Fitting a nanobody to a FeoA domain protein

On the FeoA domain protein from Eubacteriales, this nanobody covers a surface made of beta strands, a loop and neighboring helices. The patch offers aromatic and aliphatic side chains alongside exposed backbone.

Target sequence: MPLLLAETGTSYTIVRICGSEKIKHYLESLGFIAGTAIVVVSKFNDYFLVNVKGSRIGIGREMAKRVIIR

Starting nanobody sequence: DVQLVESGGGLVQPGGSLRLSCAASGFTINDYIMGWFRQAPGKEREFIGAIDRRSDLTYYAISERGRFTISRDNSKNTLYLQMNSLRPEDTAVYYCAAGRPRYEVFNTEDGYAYWGQGTLVTVSS

All structures and binding effects here are computed, and it would take experiments to confirm them. Residues are numbered sequentially along each chain, not by an antibody scheme. Every mutation is in the binder, whose binding loops are CDR1, CDR2 and CDR3. Each mutant is compared with the template, meaning the best design so far.

Can I put glycine in place of Asp52 without losing binding? This CDR2 aspartate hydrogen-bonds to target Asn45 and rests against Tyr47. No, predicted binding drops. The mutant has no reliable placement on the target, plausibly because glycine lacks a side chain to make either contact.

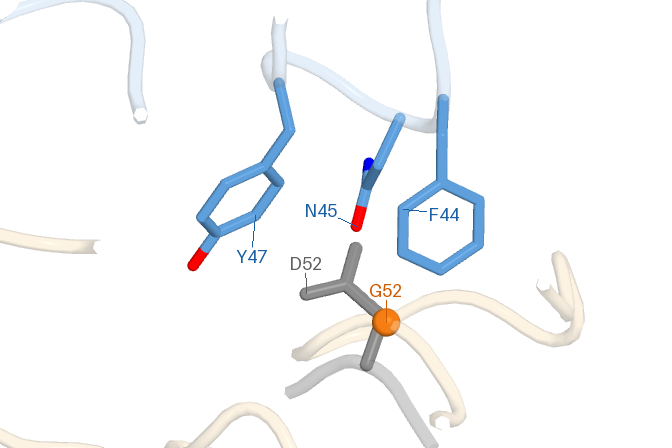
Glycine in place of Asp52 is shown with target Phe44, Asn45 and Tyr47, with the old side chain gray, the new residue orange and the target's residues blue. Each close-up shows one of several predicted models, with close polar atoms joined by dashes; the text goes by what most predictions agree on, which may be fewer bonds.

Is phenylalanine in place of Glu104 harmful or helpful? This CDR3 glutamate lies against target Tyr47, and its backbone hydrogen-bonds to that of Gly60. Harmful, by prediction. The binding geometry becomes uncertain, and a rigid ring may fit poorly where a flexible, charged chain sat.

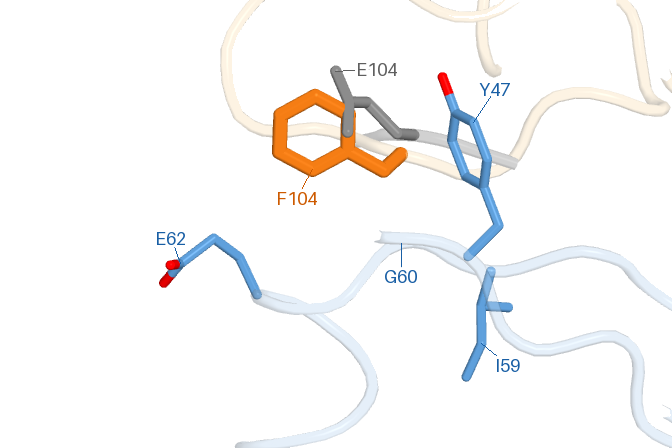
Phenylalanine in place of Glu104 appears with target Tyr47, Ile59, Gly60 and Glu62.

Does phenylalanine in place of Asn107 raise, lower or preserve binding? In CDR3, the asparagine hydrogen-bonds to the backbone of target Arg56 and Gly58 and touches Ile57. It lowers predicted binding. No dependable complex emerges, perhaps because the ring adds bulk and cannot hydrogen-bond as an amide does.

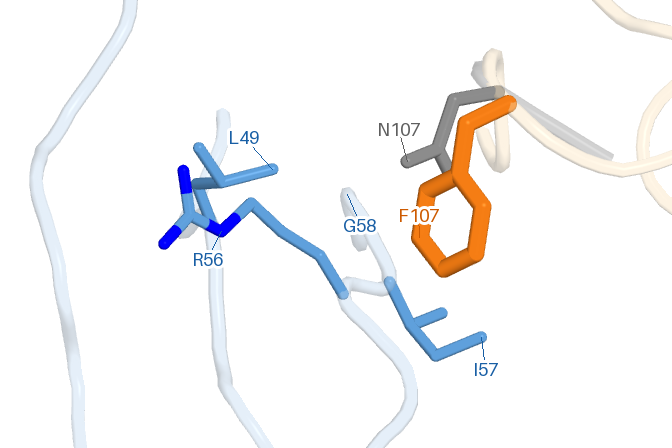
Phenylalanine in place of Asn107 is laid onto the template's pose beside target Leu49, Arg56, Ile57 and Gly58.

If I introduce serine in place of Phe106, does binding go down? This CDR3 residue nestles against target Phe44, Tyr47 and Gly58 and forms a backbone-to-backbone hydrogen bond with Gly58. Yes, it is expected to drop. The new contacts are uncertain, but a small polar group probably cannot cover this aromatic patch.

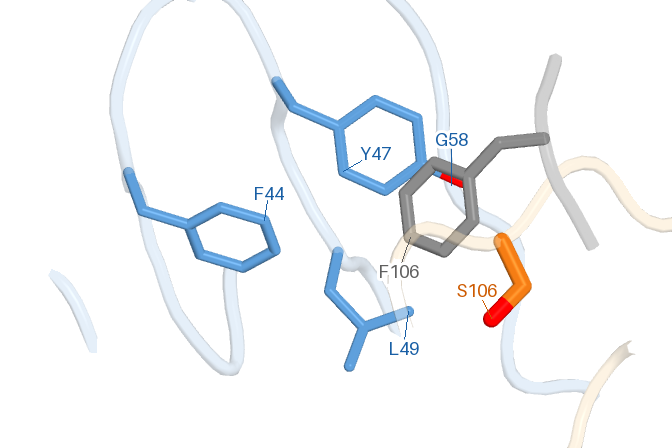
Serine in place of Phe106 appears with target Phe44, Tyr47, Leu49 and Gly58.

Can I use serine in place of Val105 without worrying about binding? This CDR3 valine meets Tyr26 and Leu30 on a target helix. No, computed binding falls. The mutant cannot be positioned with confidence, and the likely cost is the nonpolar contact with that helix.

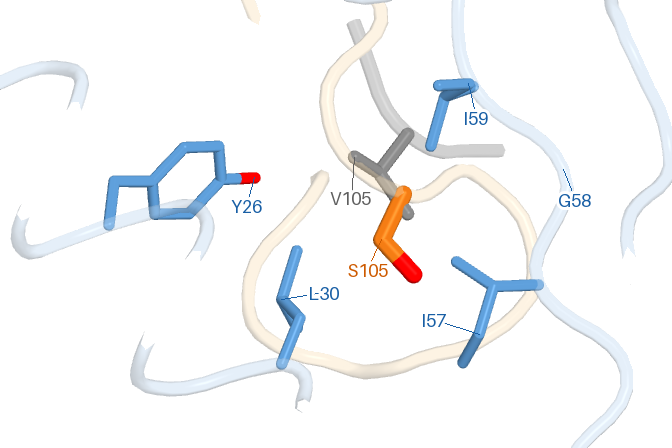
Serine in place of Val105 is overlaid on the template's pose near target Tyr26, Leu30 and Gly58.

Is serine in place of Leu57 harmful or helpful? This CDR2 leucine leans on target Phe44 and Asn45. Helpful, by prediction, and the mutant becomes the template. Serine keeps the Phe44 contact and hydrogen-bonds to Asn45, suggesting that a small hydroxyl group suits this polar loop residue better than a hydrocarbon does.

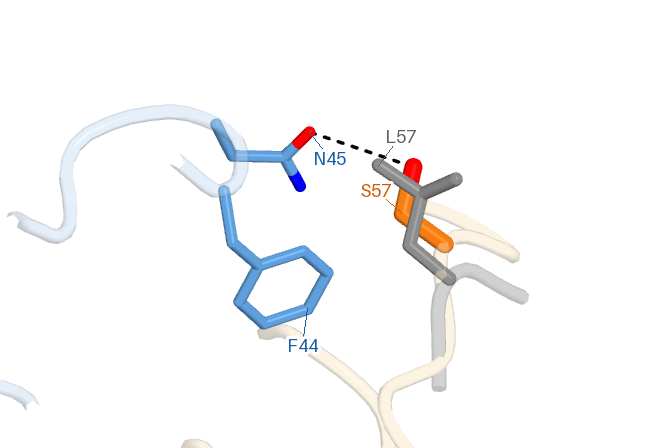
Serine in place of Leu57 is drawn beside target Phe44 and Asn45.

Does alanine in place of Phe106 raise, lower or preserve binding? The ring being replaced sits against target Phe44, Tyr47 and Gly58. It lowers predicted binding sharply, leaving no trustworthy pose. Taken with the serine result at this position, this suggests that a small side chain is inadequate whether polar or not.

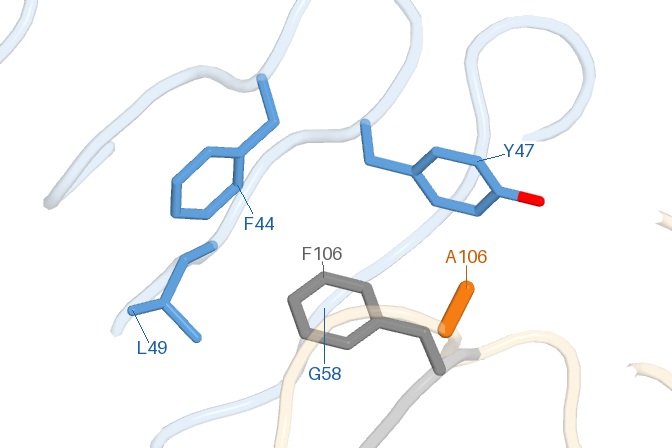
Alanine in place of Phe106 appears with target Phe44, Tyr47, Leu49 and Gly58.

If I introduce leucine in place of Ile33, does binding go down? This CDR1 isoleucine touches target Tyr47. No, predicted binding rises greatly, and the mutation joins the template. Leucine still touches Tyr47, while binder Phe106 now also reaches target Leu49. The two side chains are the same size, so moving the branch point probably lets the interface settle more snugly.

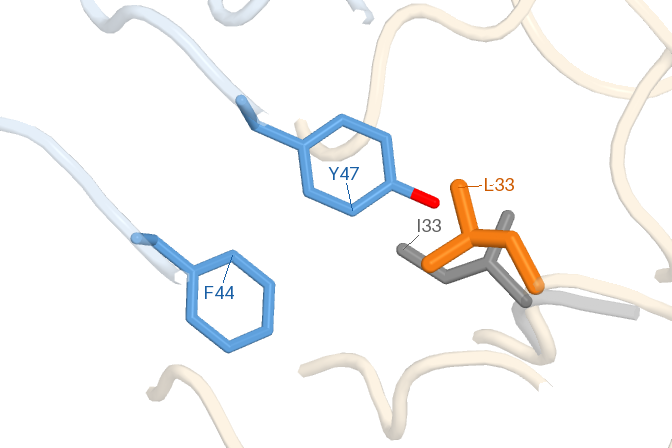
Leucine in place of Ile33 is shown with target Phe44 and Tyr47.

Can I put isoleucine in place of Thr58 without losing binding? This CDR2 threonine only grazes target Phe44. Yes, binding is expected to improve, and this mutant is the new template. Isoleucine also just grazes Phe44, though binder Asp52 now packs against target Asn45. Its own contacts do not explain the gain, which may be indirect.

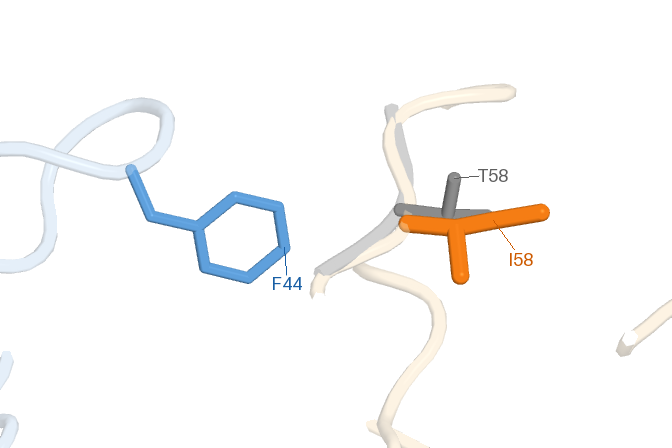
Isoleucine in place of Thr58 is drawn near target Phe44.

Is glycine in place of Asp52 harmful or helpful in this template? The aspartate now contacts target Phe44, Asn45 and Tyr47, hydrogen-bonding to the latter two. Harmful again, by prediction. Glycine scarcely reaches Phe44 and Tyr47, and binder Ser57 loses its hydrogen bond to Asn45. Among other shifts, binder Arg53 and Glu104 gain hydrogen bonds to Tyr47, apparently too little to compensate.

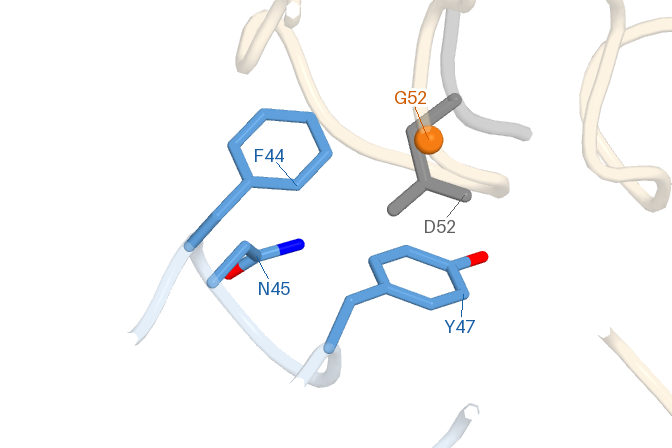
Glycine in place of Asp52 appears with target Phe44, Asn45 and Tyr47.

Does tyrosine in place of Asn107 raise, lower or preserve binding? The asparagine still touches target Ile57 and bonds to the backbone on either side. It lowers computed binding greatly, and the pose is unresolved. As with phenylalanine here, a large ring seems a poor substitute for a compact amide, even with a hydroxyl attached.

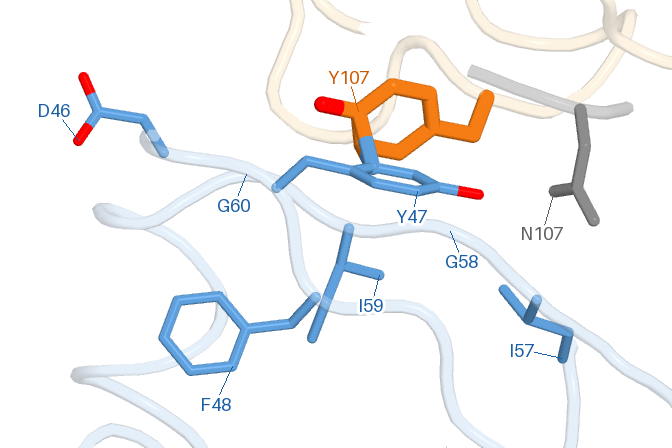
Tyrosine in place of Asn107 is shown with target residues including Tyr47, Ile57 and Gly58.

If I introduce isoleucine in place of Tyr59, does binding go down? This CDR2 tyrosine rests on target Phe44. No, predicted binding holds about steady, and the template keeps its tyrosine. Isoleucine also rests on Phe44, and binder Ile62 gains contact with target Arg56. Nonpolar contact without a ring may be enough here.

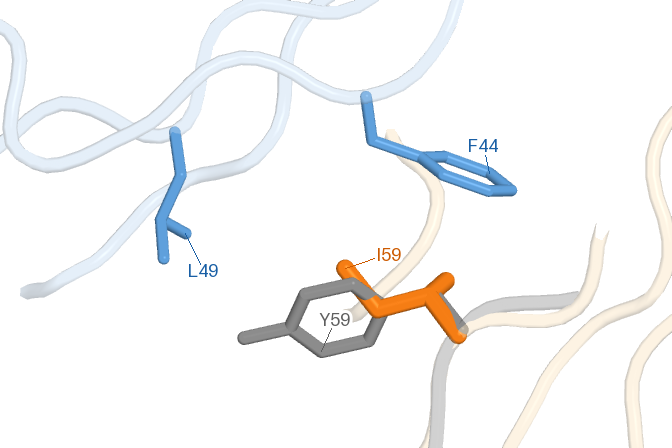
Isoleucine in place of Tyr59 is drawn beside target Phe44 and Leu49.

Can I use valine in place of Glu104 without worrying about binding? The glutamate lies against target Tyr47 and pairs its backbone with Gly60. No, predicted binding falls steeply. Valine keeps both contacts, but binder Tyr103 leaves target Lys22 and Tyr26 for Glu62 and Met63, and binder Val105 also meets Met63. A short, branched side chain may reshape the loop at its neighbor's expense.

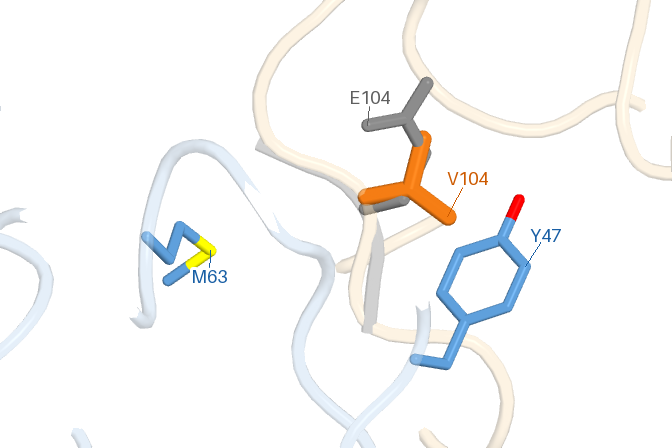
Valine in place of Glu104 appears with target Tyr47 and Met63.

Is aspartate in place of Glu104 harmful or helpful? This shortens the residue contacting target Tyr47 and Gly60 while keeping its charge. Harmful, by prediction. Aspartate retains those contacts and adds a hydrogen bond to Tyr47, but binder Asp52 loses its own bond to that tyrosine, and binder Asp110 parts from target Leu30. Glutamate's length seems to matter beyond its charge.

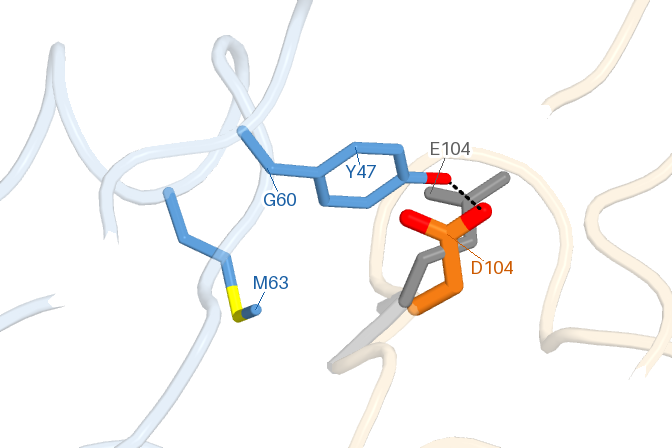
Aspartate in place of Glu104 is shown with target Tyr47, Gly60 and Met63.

Does serine in place of Leu33 raise, lower or preserve binding? The leucine sits against target Tyr47. It lowers predicted binding by a wide margin. No convincing arrangement of the complex remains, probably because serine is too small and polar to support the tyrosine ring.

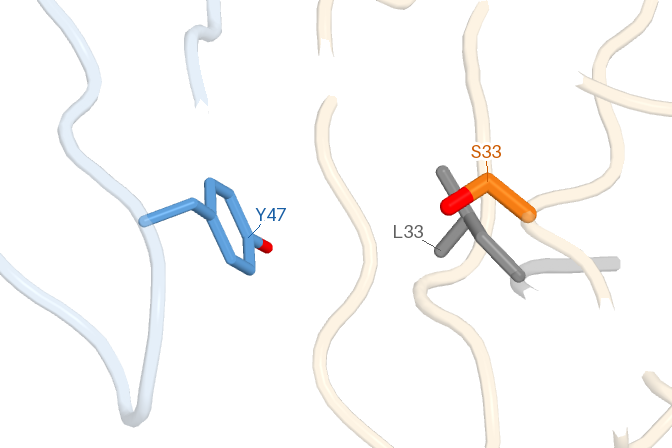
Serine in place of Leu33 is drawn near target Tyr47.

If I introduce histidine in place of Phe106, does binding go down? The phenylalanine now touches target Phe44, Tyr47, Leu49 and Gly58. Yes, computed binding drops heavily, and the new contacts cannot be assigned reliably. Histidine is aromatic but smaller and more polar, so this site appears to need both bulk and hydrophobicity.

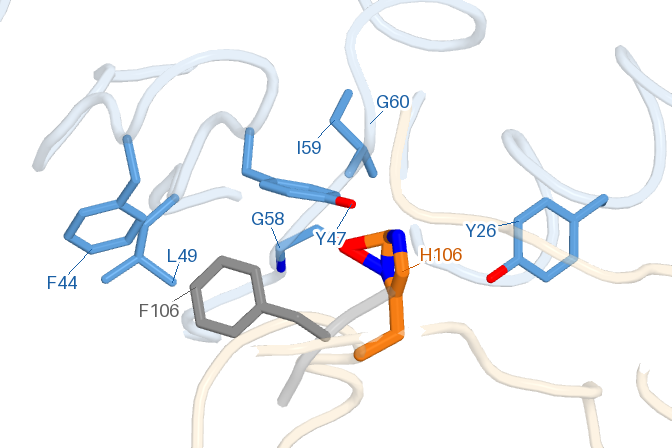
Histidine in place of Phe106 appears with target residues including Phe44, Tyr47, Leu49 and Gly58.

Can I put valine in place of Tyr103 without losing binding? This CDR3 tyrosine spans target Lys22, Ile23 and Tyr26, and its backbone hydrogen-bonds to Tyr26. No, a large drop is predicted. Valine merely brushes target Tyr47. Binder Asp52 loses its hold on Tyr47 and binder Arg100 leaves Tyr26, although binder Tyr59 gains contact with target Leu49. Valine is probably too short to anchor the loop on the helix.

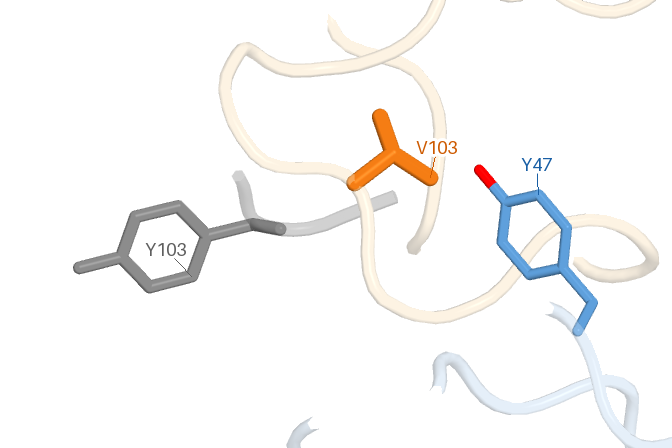
Valine in place of Tyr103 is shown near target Tyr47, with the template laid onto the mutant's pose.

The best design overall carries leucine in place of Ile33, serine in place of Leu57 and isoleucine in place of Thr58. It is predicted to bind far better than the start, with a confidently modelled interface.

Final nanobody sequence: DVQLVESGGGLVQPGGSLRLSCAASGFTINDYLMGWFRQAPGKEREFIGAIDRRSDSIYYAISERGRFTISRDNSKNTLYLQMNSLRPEDTAVYYCAAGRPRYEVFNTEDGYAYWGQGTLVTVSS

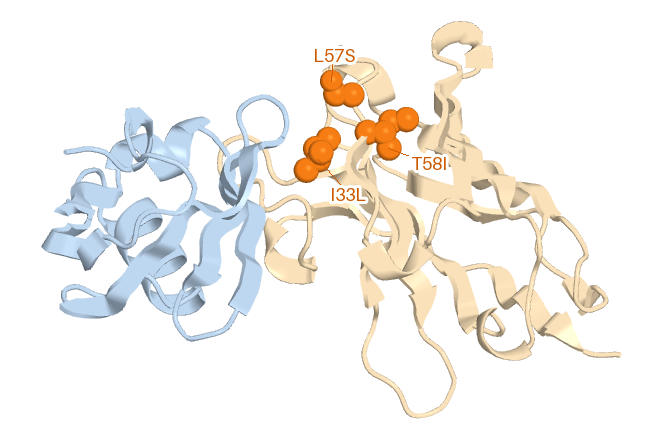
The whole final complex shows the target in pale blue and the binder in pale orange, with side chains that differ from the start as orange spheres.

The predictions favor a binder that covers target Phe44, Tyr47 and Leu49 with well-fitted nonpolar side chains, especially phenylalanine at binder position 106 and leucine at 33. Beside target Asn45, they favor hydrogen-bonding partners, with aspartate at binder position 52 and serine at 57. Isoleucine is preferred to threonine at 58 for unclear reasons, while 59 accepts tyrosine or isoleucine.

In CDR3, the favored design pairs its backbone with target Gly58 and Gly60, keeps a full-length glutamate at 104 and a compact asparagine at 107, and meets the target helix around Tyr26 with binder Tyr103 and Val105. The predictions argue against shrinking binder residues 52, 103 or 106, putting polar side chains at 33, 105 or 106, adding rings at 104 or 107, and shortening 104 even when its own contacts survive.